Researcher: The target is the HTH-type transcriptional regulator TsaQ1/TsaQ2 from Burkholderiales, possibly just one domain of it, and the binder is a nanobody.

Target sequence: MVTINLPGSIDPHDLATDRHFAMNLARGVEVLRAFSAQNALLGNREISVITGLPKATVSRLTYTLTLLGLLDRETESQKFRLAAGILSLGHPFLASMQVRQLARPLMVELARRSGCTVNLGMRDRANVVYIDSIRPDAGNAHLPDIGATYPLMASAMGRALIFSAPEQERKTMLNFLRVHNSEMFATFKGALEKDRKLWDKHRYCHNAGDWRSEIHAVAVPIRPPGLAAPALAMNCTLYAHRDALERLPKEVVPMLKDAVRQLEAAQGLL

Starting nanobody: QVQLVESGGGLVQAGGSLRLSCAASGSLEDMILTGWYRQAPGKQRELVAAILETDVIFYADSVKGRFTLSRDNAKNTVYLQMNSLKPEDTAVYYCNVYEGDNYWGQGTQVTVSS

Computed backbone of the complex, before any changes:
């Protein structure tokens, strides 16, 4: 059985009987999603195992994706990697986001002052995805990059996006998360409820090692300038083993809120 | 607005134990950070242990494995169990609550004799 990763806004249904659903396109997308930083070079058999697709189907898809410039085949191993066409496909998305250009100098200064890695992100289905990441000069900071993804419920940024959403949208997100992965929902429900109380009173979210014990983060949502603009959030991260983690609520949150307030004001001038 | 009353300090020989208590006038469950600081004569006040609203606990490196922080939400009280005490632990210990502002107790003296 083939698993197709649908957005959280789409009700489950039998895709095999949906004549409007282009199954081969969806399968091609799942082949692309098989690649990760840890598994950057994959053959057809490995992709077949990861996706659950038959080897013959994978072979046709990787052939097609290679011709389309979304995969490259390495000559010696005959395995595939994501190609530069992936970046070309994604570039207009990032380039259209004027908020990234406004945010970057604020994120650079915030990273310098706080000693944190500073990230900008948005929701993708059950996850947050980073659309920018700025490191401090310190060598021990956590080092994510654009495209890094984390569970929505288990991250401070994801919780900030949930809590700042309009009530009906928030209910829809929570229903999706409950149905999409009931085990993860049960695991992180307590952390979500605790962070909701913090959010209600102080308007930030705090991940105190919930996802990975060595990484702590505080996050604040960014008010969009209008209804058509995407909902974004900014976070600051520190490592537990080297940093005075009480700095996050006492020192970093005020700096983060100030950076977000400045970004919101800059967006209003556009 | 949060009033904090420490107790449990005193004189103890090296290797001994003490348990500090801090009773709060209001709920500690929803406070951003609750914990203990200490200040030895001629030194700056330093963090000893703290607990976040999420129940995550931080310890200073100098006390890890010897001190245990706990919170009783029903009693609005935070405890610091101090074991294997050393003369270097001699200080005034202050209860702290952070909720956008810092709230401090008056302090309790801990003296560890060699």
């Amino acid at each position: 059985m083939v698993t197709i990763n649908l957005p959280g806004s789409i009700d489950p249904h039998d895709l095999a009987t949906d004549r409007h659903f282009a199954m081969n396109l969806a399968r091609g997308v799942e082949v692309l999603r098989a690649f990760s930083a840890q598994n950057a070079l994959l053959g057809n058999r490995e992709i077949s195992v990861i996706t659950g697709l038959p080897k013959a189907t994978v072979s046709r898809l990787t052939y097609t994706l290679t011709l389309l410039g979304l995969l490259d085949r390495e000559t010696e191993s005959q395995k595939f990697r994501l190609a530069a066409g992936i970046l070309s496909l994604g570039h207009p998305f990032l380039a259209s986001m004027q908020v990234r250009q406004l945010a970057r100098p604020l994120m650079v200064e915030l990273a310098r002052r706080s000693g944190c890695t500073v990230n900008l992100g948005m929701r993708d289905r059950a996850n947050v995805v980073y659309i920018d990441s700025i490191r401090p000069d310190a060598g021990n900071a956590h080092l994510p990059d654009i495209g890094a993804t984390y569970p929505l419920m288990a991250s401070a940024m994801g919780r900030a996006l949930i809590f700042s959403a309009p009530e009906q949208e928030r209910k829809t997100m929570l229903n999706f998360l409950r149905v999409h992965n009931s085990e993860m929902f049960a695991t992180f429900k307590g952390a979500l409820e605790k962070d909701r109380k913090l959010w209600d009173k102080h308007r930030y979210c705090h991940n105190a090692g919930d996802w990975r014990s060595e990484i702590h983060a505080v996050a604040v949502p960014i008010r969009p300038p209008g209804l058509a603009a995407p909902a974004l959030a900014m976070n600051c991260t520190l490592y537990a083993h080297r940093d005075a983690l009480e700095r996050l609520p006492k020192e970093v949150v005020p700096m983060l809120k100030d950076a977000v307030r400045q970004l919101e004001a800059a967006q209003g001038l556009l | 607005q949060v009033q904090l009353v420490e107790s449990g300090g005193g004189l103890v020989q090296a290797g001994g134990s003490l348990r500090l208590s801090c009773a709060a006038s209001g709920s500690l469950e929803d406070m951003i950070l609750t914990g203990w600081y200490r200040q030895a004569p001629g030194k700056q006040r330093e963090l000893v242990a703290a607990i976040l609203e999420t129940d995550v606990i931080f310890y200073a490196d100098s006390v890890k494995g010897r001190f245990t922080l706990s919170r009783d939400n029903a009693k609005n009280t935070v405890y610091l169990q101090m074991n294997s005490l050393k003369p270097e632990d001699t200080a005034v210990y202050y209860c702290n609550v952070y909720e956008g502002d810092n709230y401090w107790g008056q302090g309790t003296q801990v003296t560890v004799s060699s």

Where is the site?

Modeller: It spans the target's helical stretches around K194–H202 and L245–K250, plus nearby loops. Numbering is sequential along each chain, with no antibody scheme, so every residue above 114 is the target's. All structures and binding outcomes here are computed, not measured.

Researcher: What does E53→I do in the binder's CDR2?

Modeller: Predicted affinity increases. E53 only grazes the target's K197 and L198, whereas isoleucine packs against both, probably because a nonpolar side chain suits the leucine and the lysine's hydrocarbon stem. Although binder F58 loses contact with E246, this mutant becomes the baseline.

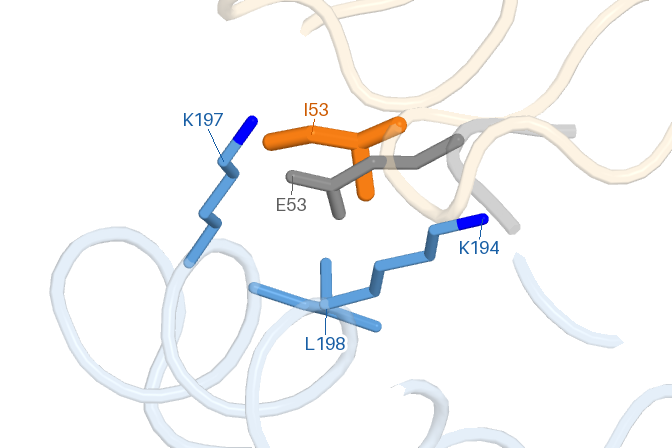
E53→I beside target K194, K197 and L198, with the old side chain gray, the new one orange and target residues blue. The close-ups each come from a single predicted structure, whose polar contacts are dashed; the text follows the consensus of the predictions, so the two can differ.

Researcher: And T54→V in CDR2 with Y98→L in CDR3?

Modeller: The pair comes out behind in the prediction. T54 rests against the target's K194, which valine hardly reaches. Leucine keeps tyrosine's contacts with P249 and K250, but binder E99 loses its hydrogen bond to H202. Either edit could be responsible, and neither stays.

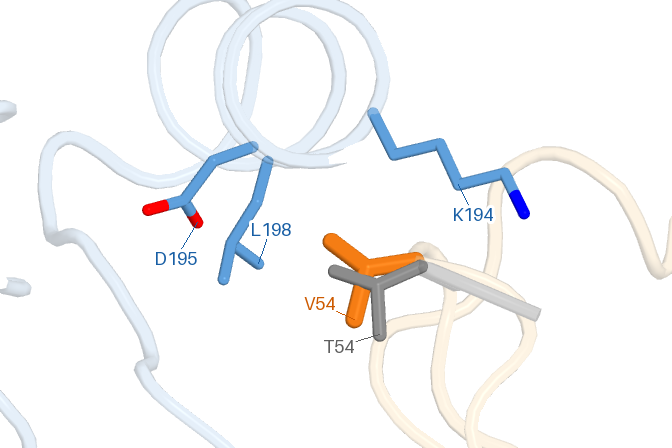
T54→V beside target K194, D195 and L198.

Researcher: What about Y98→M alone?

Modeller: The modelled interaction gets weaker. Tyrosine lies against the target's P249 and K250, while the methionine mutant has no reliable placement. A flexible chain may be a poor substitute for a flat ring there.

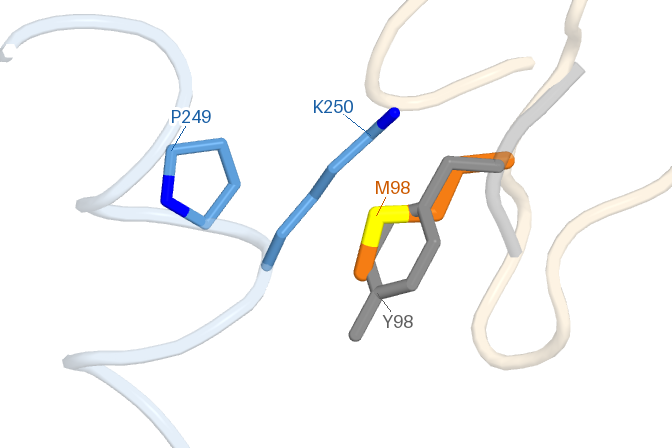
Y98→M beside target P249 and K250.

Researcher: Suppose we combine T54→S, D55→E and Y98→V.

Modeller: Predicted affinity decreases sharply. In the baseline, T54 packs on the target's K194, D55 forms a salt bridge with it, and Y98 covers P249 and K250. The mutant's pose is too uncertain to show what replaces these contacts, so the baseline stands.

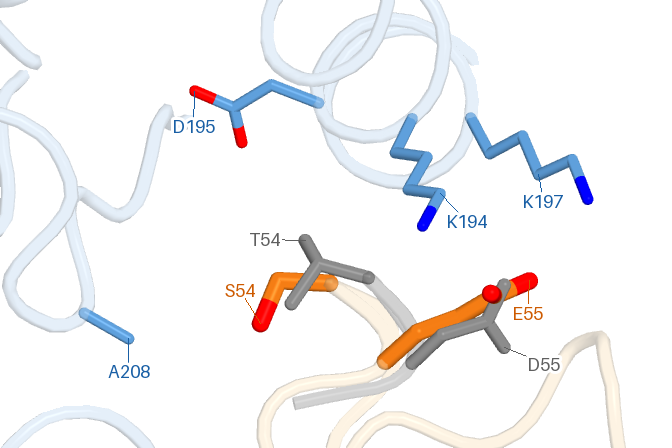
T54→S and D55→E, laid onto the earlier design's pose, near target K194, D195 and K197.

Researcher: How do F58→Y in CDR2 and Y98→F fare?

Modeller: This mutant outperforms the baseline in silico and replaces it. Y58 still packs on the target's L245, and its added hydroxyl allows a hydrogen bond to the backbone of R242. F98 keeps the contacts with P249 and K250, so these need no hydroxyl. Elsewhere, binder L33 gains contact with L245 and E29 loses a salt bridge to K197. The two edits' contributions cannot be separated.

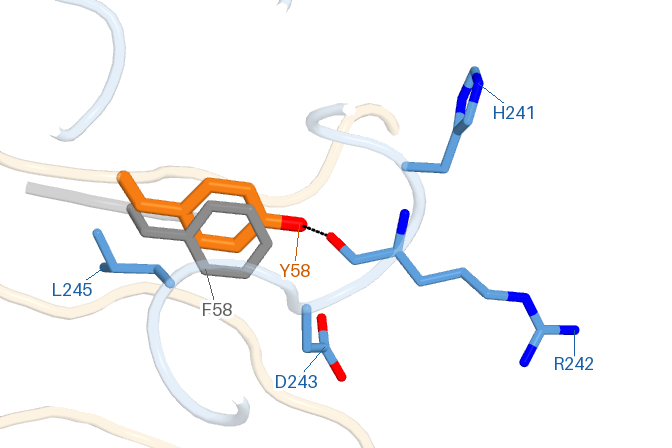
F58→Y beside target R242, D243 and L245.

Researcher: What happens with I53→L, D55→G and V56→M, all in CDR2?

Modeller: The modelled interaction weakens. Leucine retains the target's L198 but loses K197, glycine gives up K194, and methionine touches A208 just as valine does. Binder L33 trades L245 for K250, and framework Y37 loses its hydrogen bond and packing with E246. The thinner contact may explain the result, and the edits are dropped.

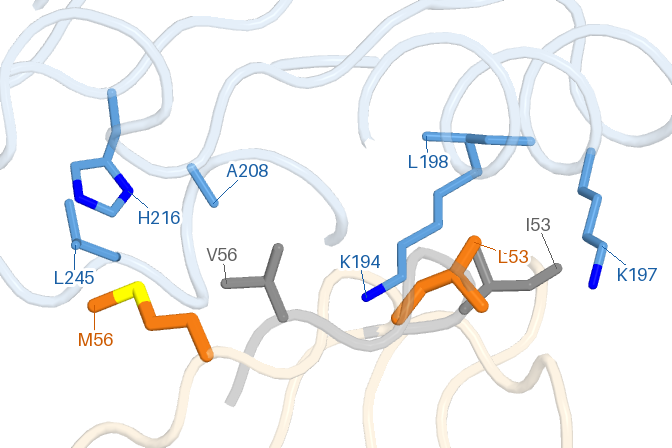
I53→L and V56→M near target K197, L198 and A208.

Researcher: And L52→F in CDR2 with N102→S in CDR3?

Modeller: They come out far behind in the prediction. Phenylalanine adds the target's P249 to leucine's contacts with H206 and L245, but binder L33 loses L245 and T54 loses K194, suggesting that the ring displaces its neighbours. The shorter serine also forfeits N102's hydrogen bond to K250, so both edits are suspects.

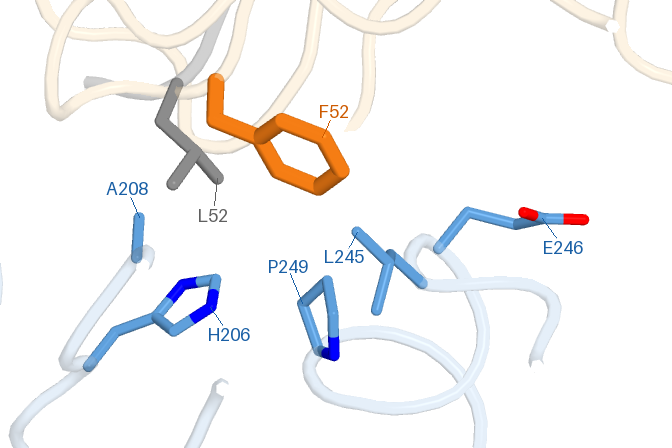
L52→F beside target H206, L245 and P249.

Researcher: What comes of L52→S, V56→A and E99→D?

Modeller: Predicted affinity increases, and all three enter the baseline. Serine leaves the target's H206 and only brushes L245, while position 56 moves from A208 to L245. D99 scarcely touches H202, giving up E99's hydrogen bond there and its salt bridge to K201. Binder Y58 gains a hydrogen bond to D243. Smaller side chains may let CDR2 settle better, but with so much lost, the contacts do not fully explain the gain.

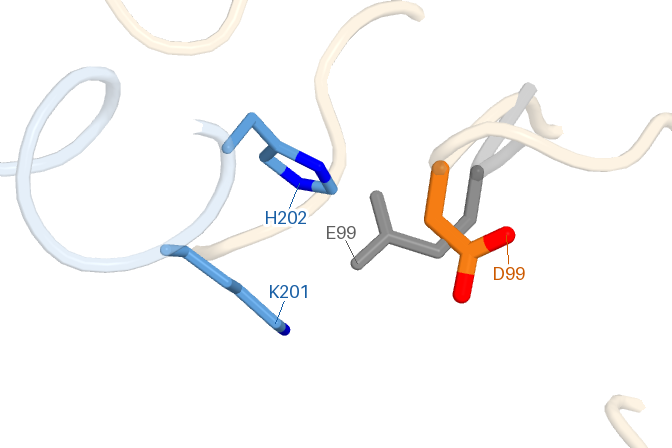
E99→D beside target K201 and H202.

Researcher: How about I32→L in CDR1 with Y58→H?

Modeller: This mutant underperforms in silico. Position 32 keeps the target's H202 but exchanges P249 for Y204. Histidine stays against L245 without tyrosine's hydrogen bond to D243. Binder L33 picks up P249 and K250, apparently too little to compensate.

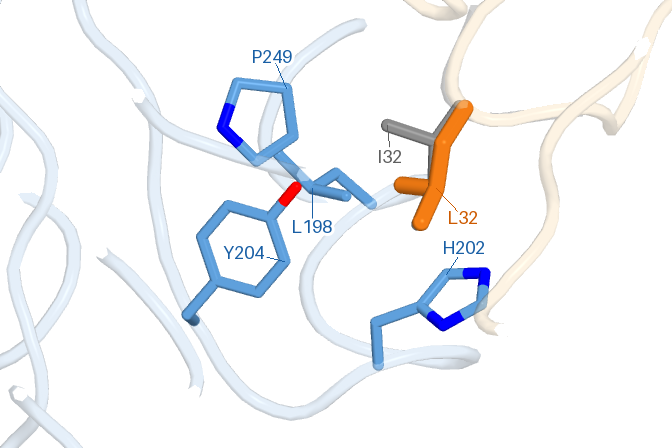
I32→L beside target H202, Y204 and P249.

Researcher: What if we make S52→L along with D101→G in CDR3?

Modeller: The modelled interaction gets weaker. Leucine regains its packing on the target's H206 and L245, but binder A56 loses L245. Position 101 has no lasting target contact either way. Leucine may crowd out A56, though glycine could also loosen CDR3. The baseline keeps S52 and D101.

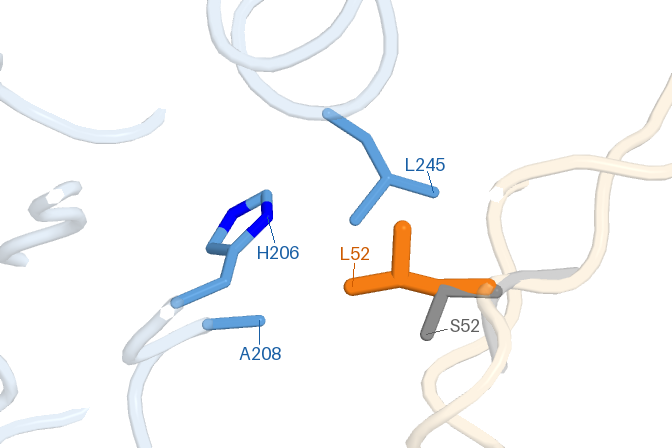
S52→L beside target H206, A208 and L245.

Researcher: And F98→L by itself?

Modeller: Predicted affinity decreases steeply. Phenylalanine packs on the target's P249 and K250, and with leucine the complex cannot be placed with confidence. Since this is the only edit, it suggests that hydrophobicity is not enough and the ring's broad face matters.

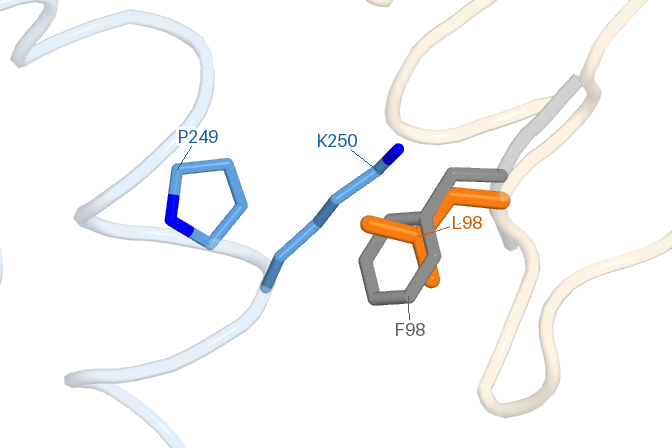
F98→L beside target P249 and K250.

Researcher: What does I32→Y give?

Modeller: It falls far behind in the prediction. Isoleucine sits against the target's H202 and P249, whereas the tyrosine mutant has no dependable pose. The space plausibly cannot accommodate so large a ring.

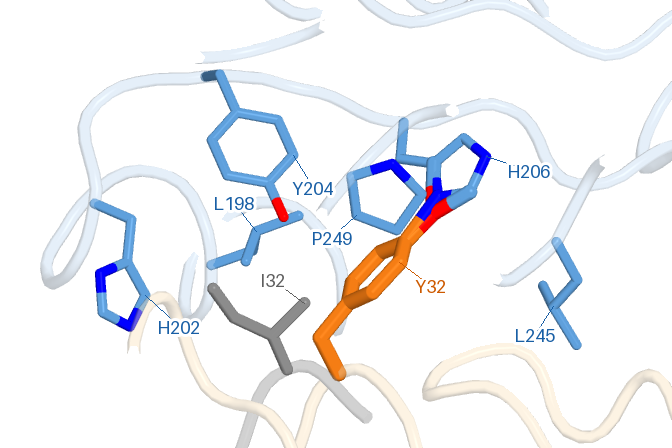
I32→Y near target H202, Y204 and P249.

Researcher: How does I32→R do together with L33→D, also in CDR1?

Modeller: It underperforms badly in silico, and its binding arrangement is unresolved. The baseline's I32 packs on the target's H202 and P249, and L33 on L245 and E246. Burying charges there would be costly, and aspartate might repel E246, but these are only inferences.

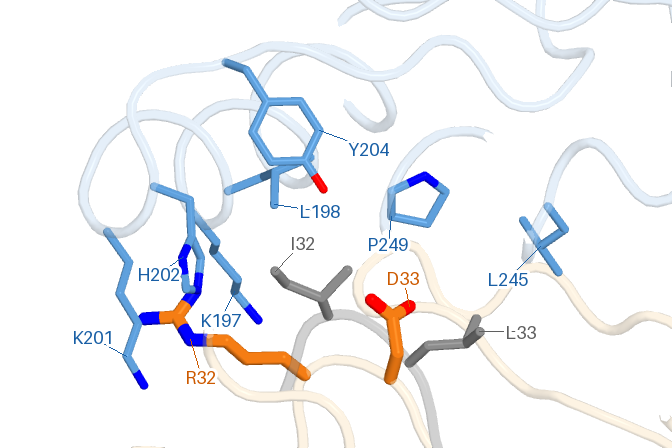
I32→R and L33→D, laid onto the earlier design's pose, near target H202, L245 and P249.

Researcher: What about T54→I, D55→N and Y58→W?

Modeller: Predicted affinity decreases. Isoleucine keeps the target's K194 and adds H206 and A208. However, neutral asparagine cannot maintain D55's salt bridge to K194, and tryptophan holds L245 without the hydrogen bond to D243. The polar losses may outweigh the extra packing.

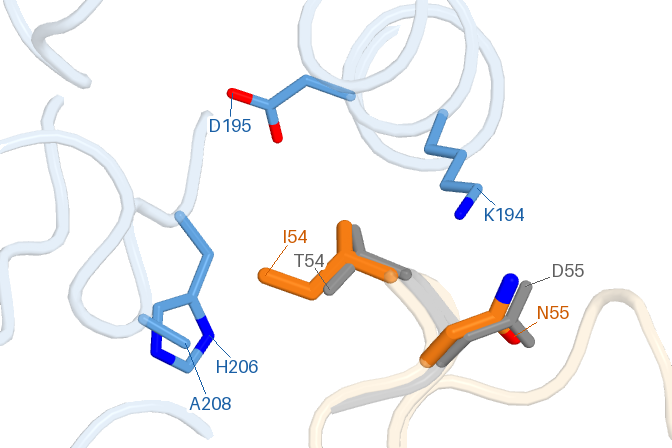
T54→I and D55→N near target K194, H206 and A208.

Researcher: And S52→N with I57→M in CDR2?

Modeller: The modelled interaction is essentially unchanged. Asparagine packs on the target's L245 more than serine does, while binder A56 loses that contact. Position 57 merely skims L245 with either side chain, and binder D30 gains a salt bridge to K197. These shifts may cancel, and the baseline stays.

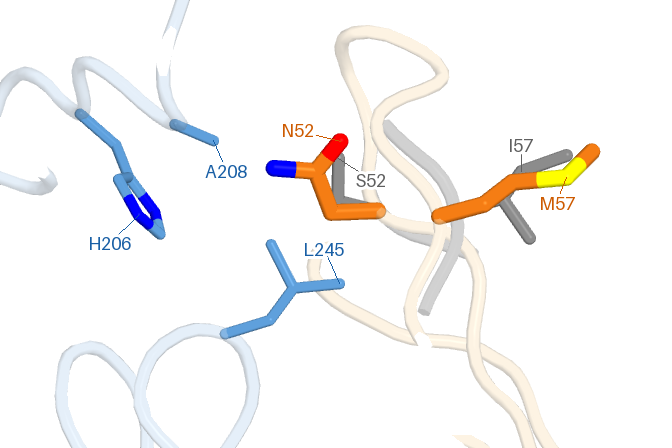
S52→N and I57→M near target H206, A208 and L245.

Researcher: What do L33→N, A50→V in CDR2 and Y58→V do?

Modeller: The modelled interaction gets much weaker. Asparagine trades leucine's packing on the target's L245 and E246 for a hydrogen bond to the L245 backbone. Position 50 remains marginal. V58 touches R242 and L245 but cannot hydrogen-bond to D243. Losing both the leucine and the tyrosine probably leaves L245 poorly covered.

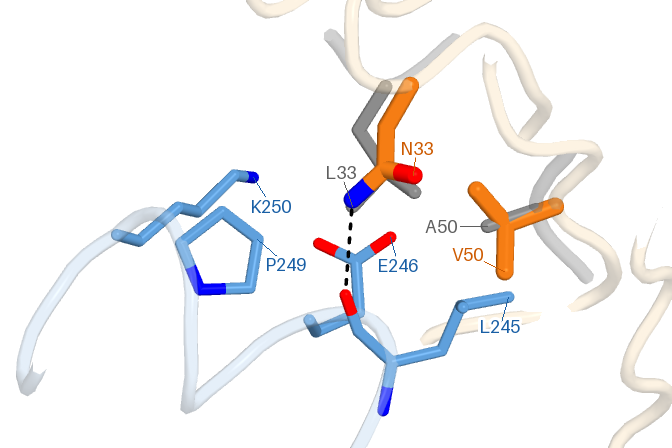
L33→N and A50→V near target L245, E246 and K250.

Researcher: How about S52→F with F98→Q?

Modeller: That mutant comes out far behind in the prediction, with no trustworthy pose. It puts a ring where serine just brushes the target's L245 and removes the ring from P249 and K250. Both changes echo earlier setbacks, though their shares are unknown.

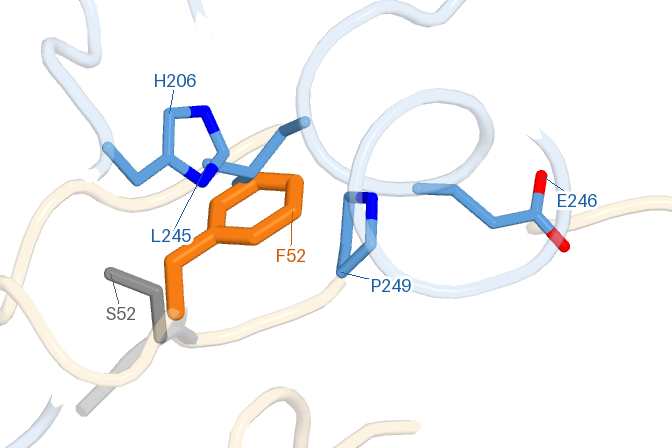
S52→F, laid onto the earlier design's pose, near target H206, L245 and P249.

Researcher: Which design is best overall?

Modeller: The baseline carrying L52→S, E53→I, V56→A, F58→Y, Y98→F and E99→D. It far outperforms the start in silico, with a confidently predicted interface.

Final nanobody: QVQLVESGGGLVQAGGSLRLSCAASGSLEDMILTGWYRQAPGKQRELVAAISITDAIYYADSVKGRFTLSRDNAKNTVYLQMNSLKPEDTAVYYCNVFDGDNYWGQGTQVTVSS

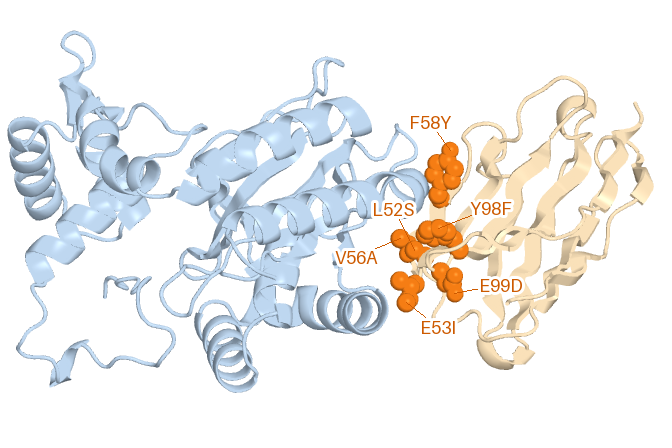
The final complex, with the target pale blue, the binder pale orange and side chains that differ from the start as orange spheres.

Researcher: So what does this target want from a binder?

Modeller: The predictions favor an aromatic ring at binder position 98 against the target's P249 and K250, and isoleucines at 32, against H202 and P249, and at 53, against K197 and L198. Single edits support those choices. With less certainty, since the edits come in groups, they favor L33 and Y58 around L245, with tyrosine bonding to D243, small residues at 52 and 56, and T54 and an acidic D55 at K194.

The final model also has binder E29 pairing with the target's K197, framework Y37 and L47 meeting E246, and Y37, N96 and N102 hydrogen-bonding to K250, though none is tested alone.

The predictions argue against nonaromatic side chains at 98, bulky rings at 32 or 52, and charged or polar replacements for I32 and L33. Added contacts are no guarantee of higher predicted affinity, especially when they come at the cost of a neighbour's packing or a polar bond.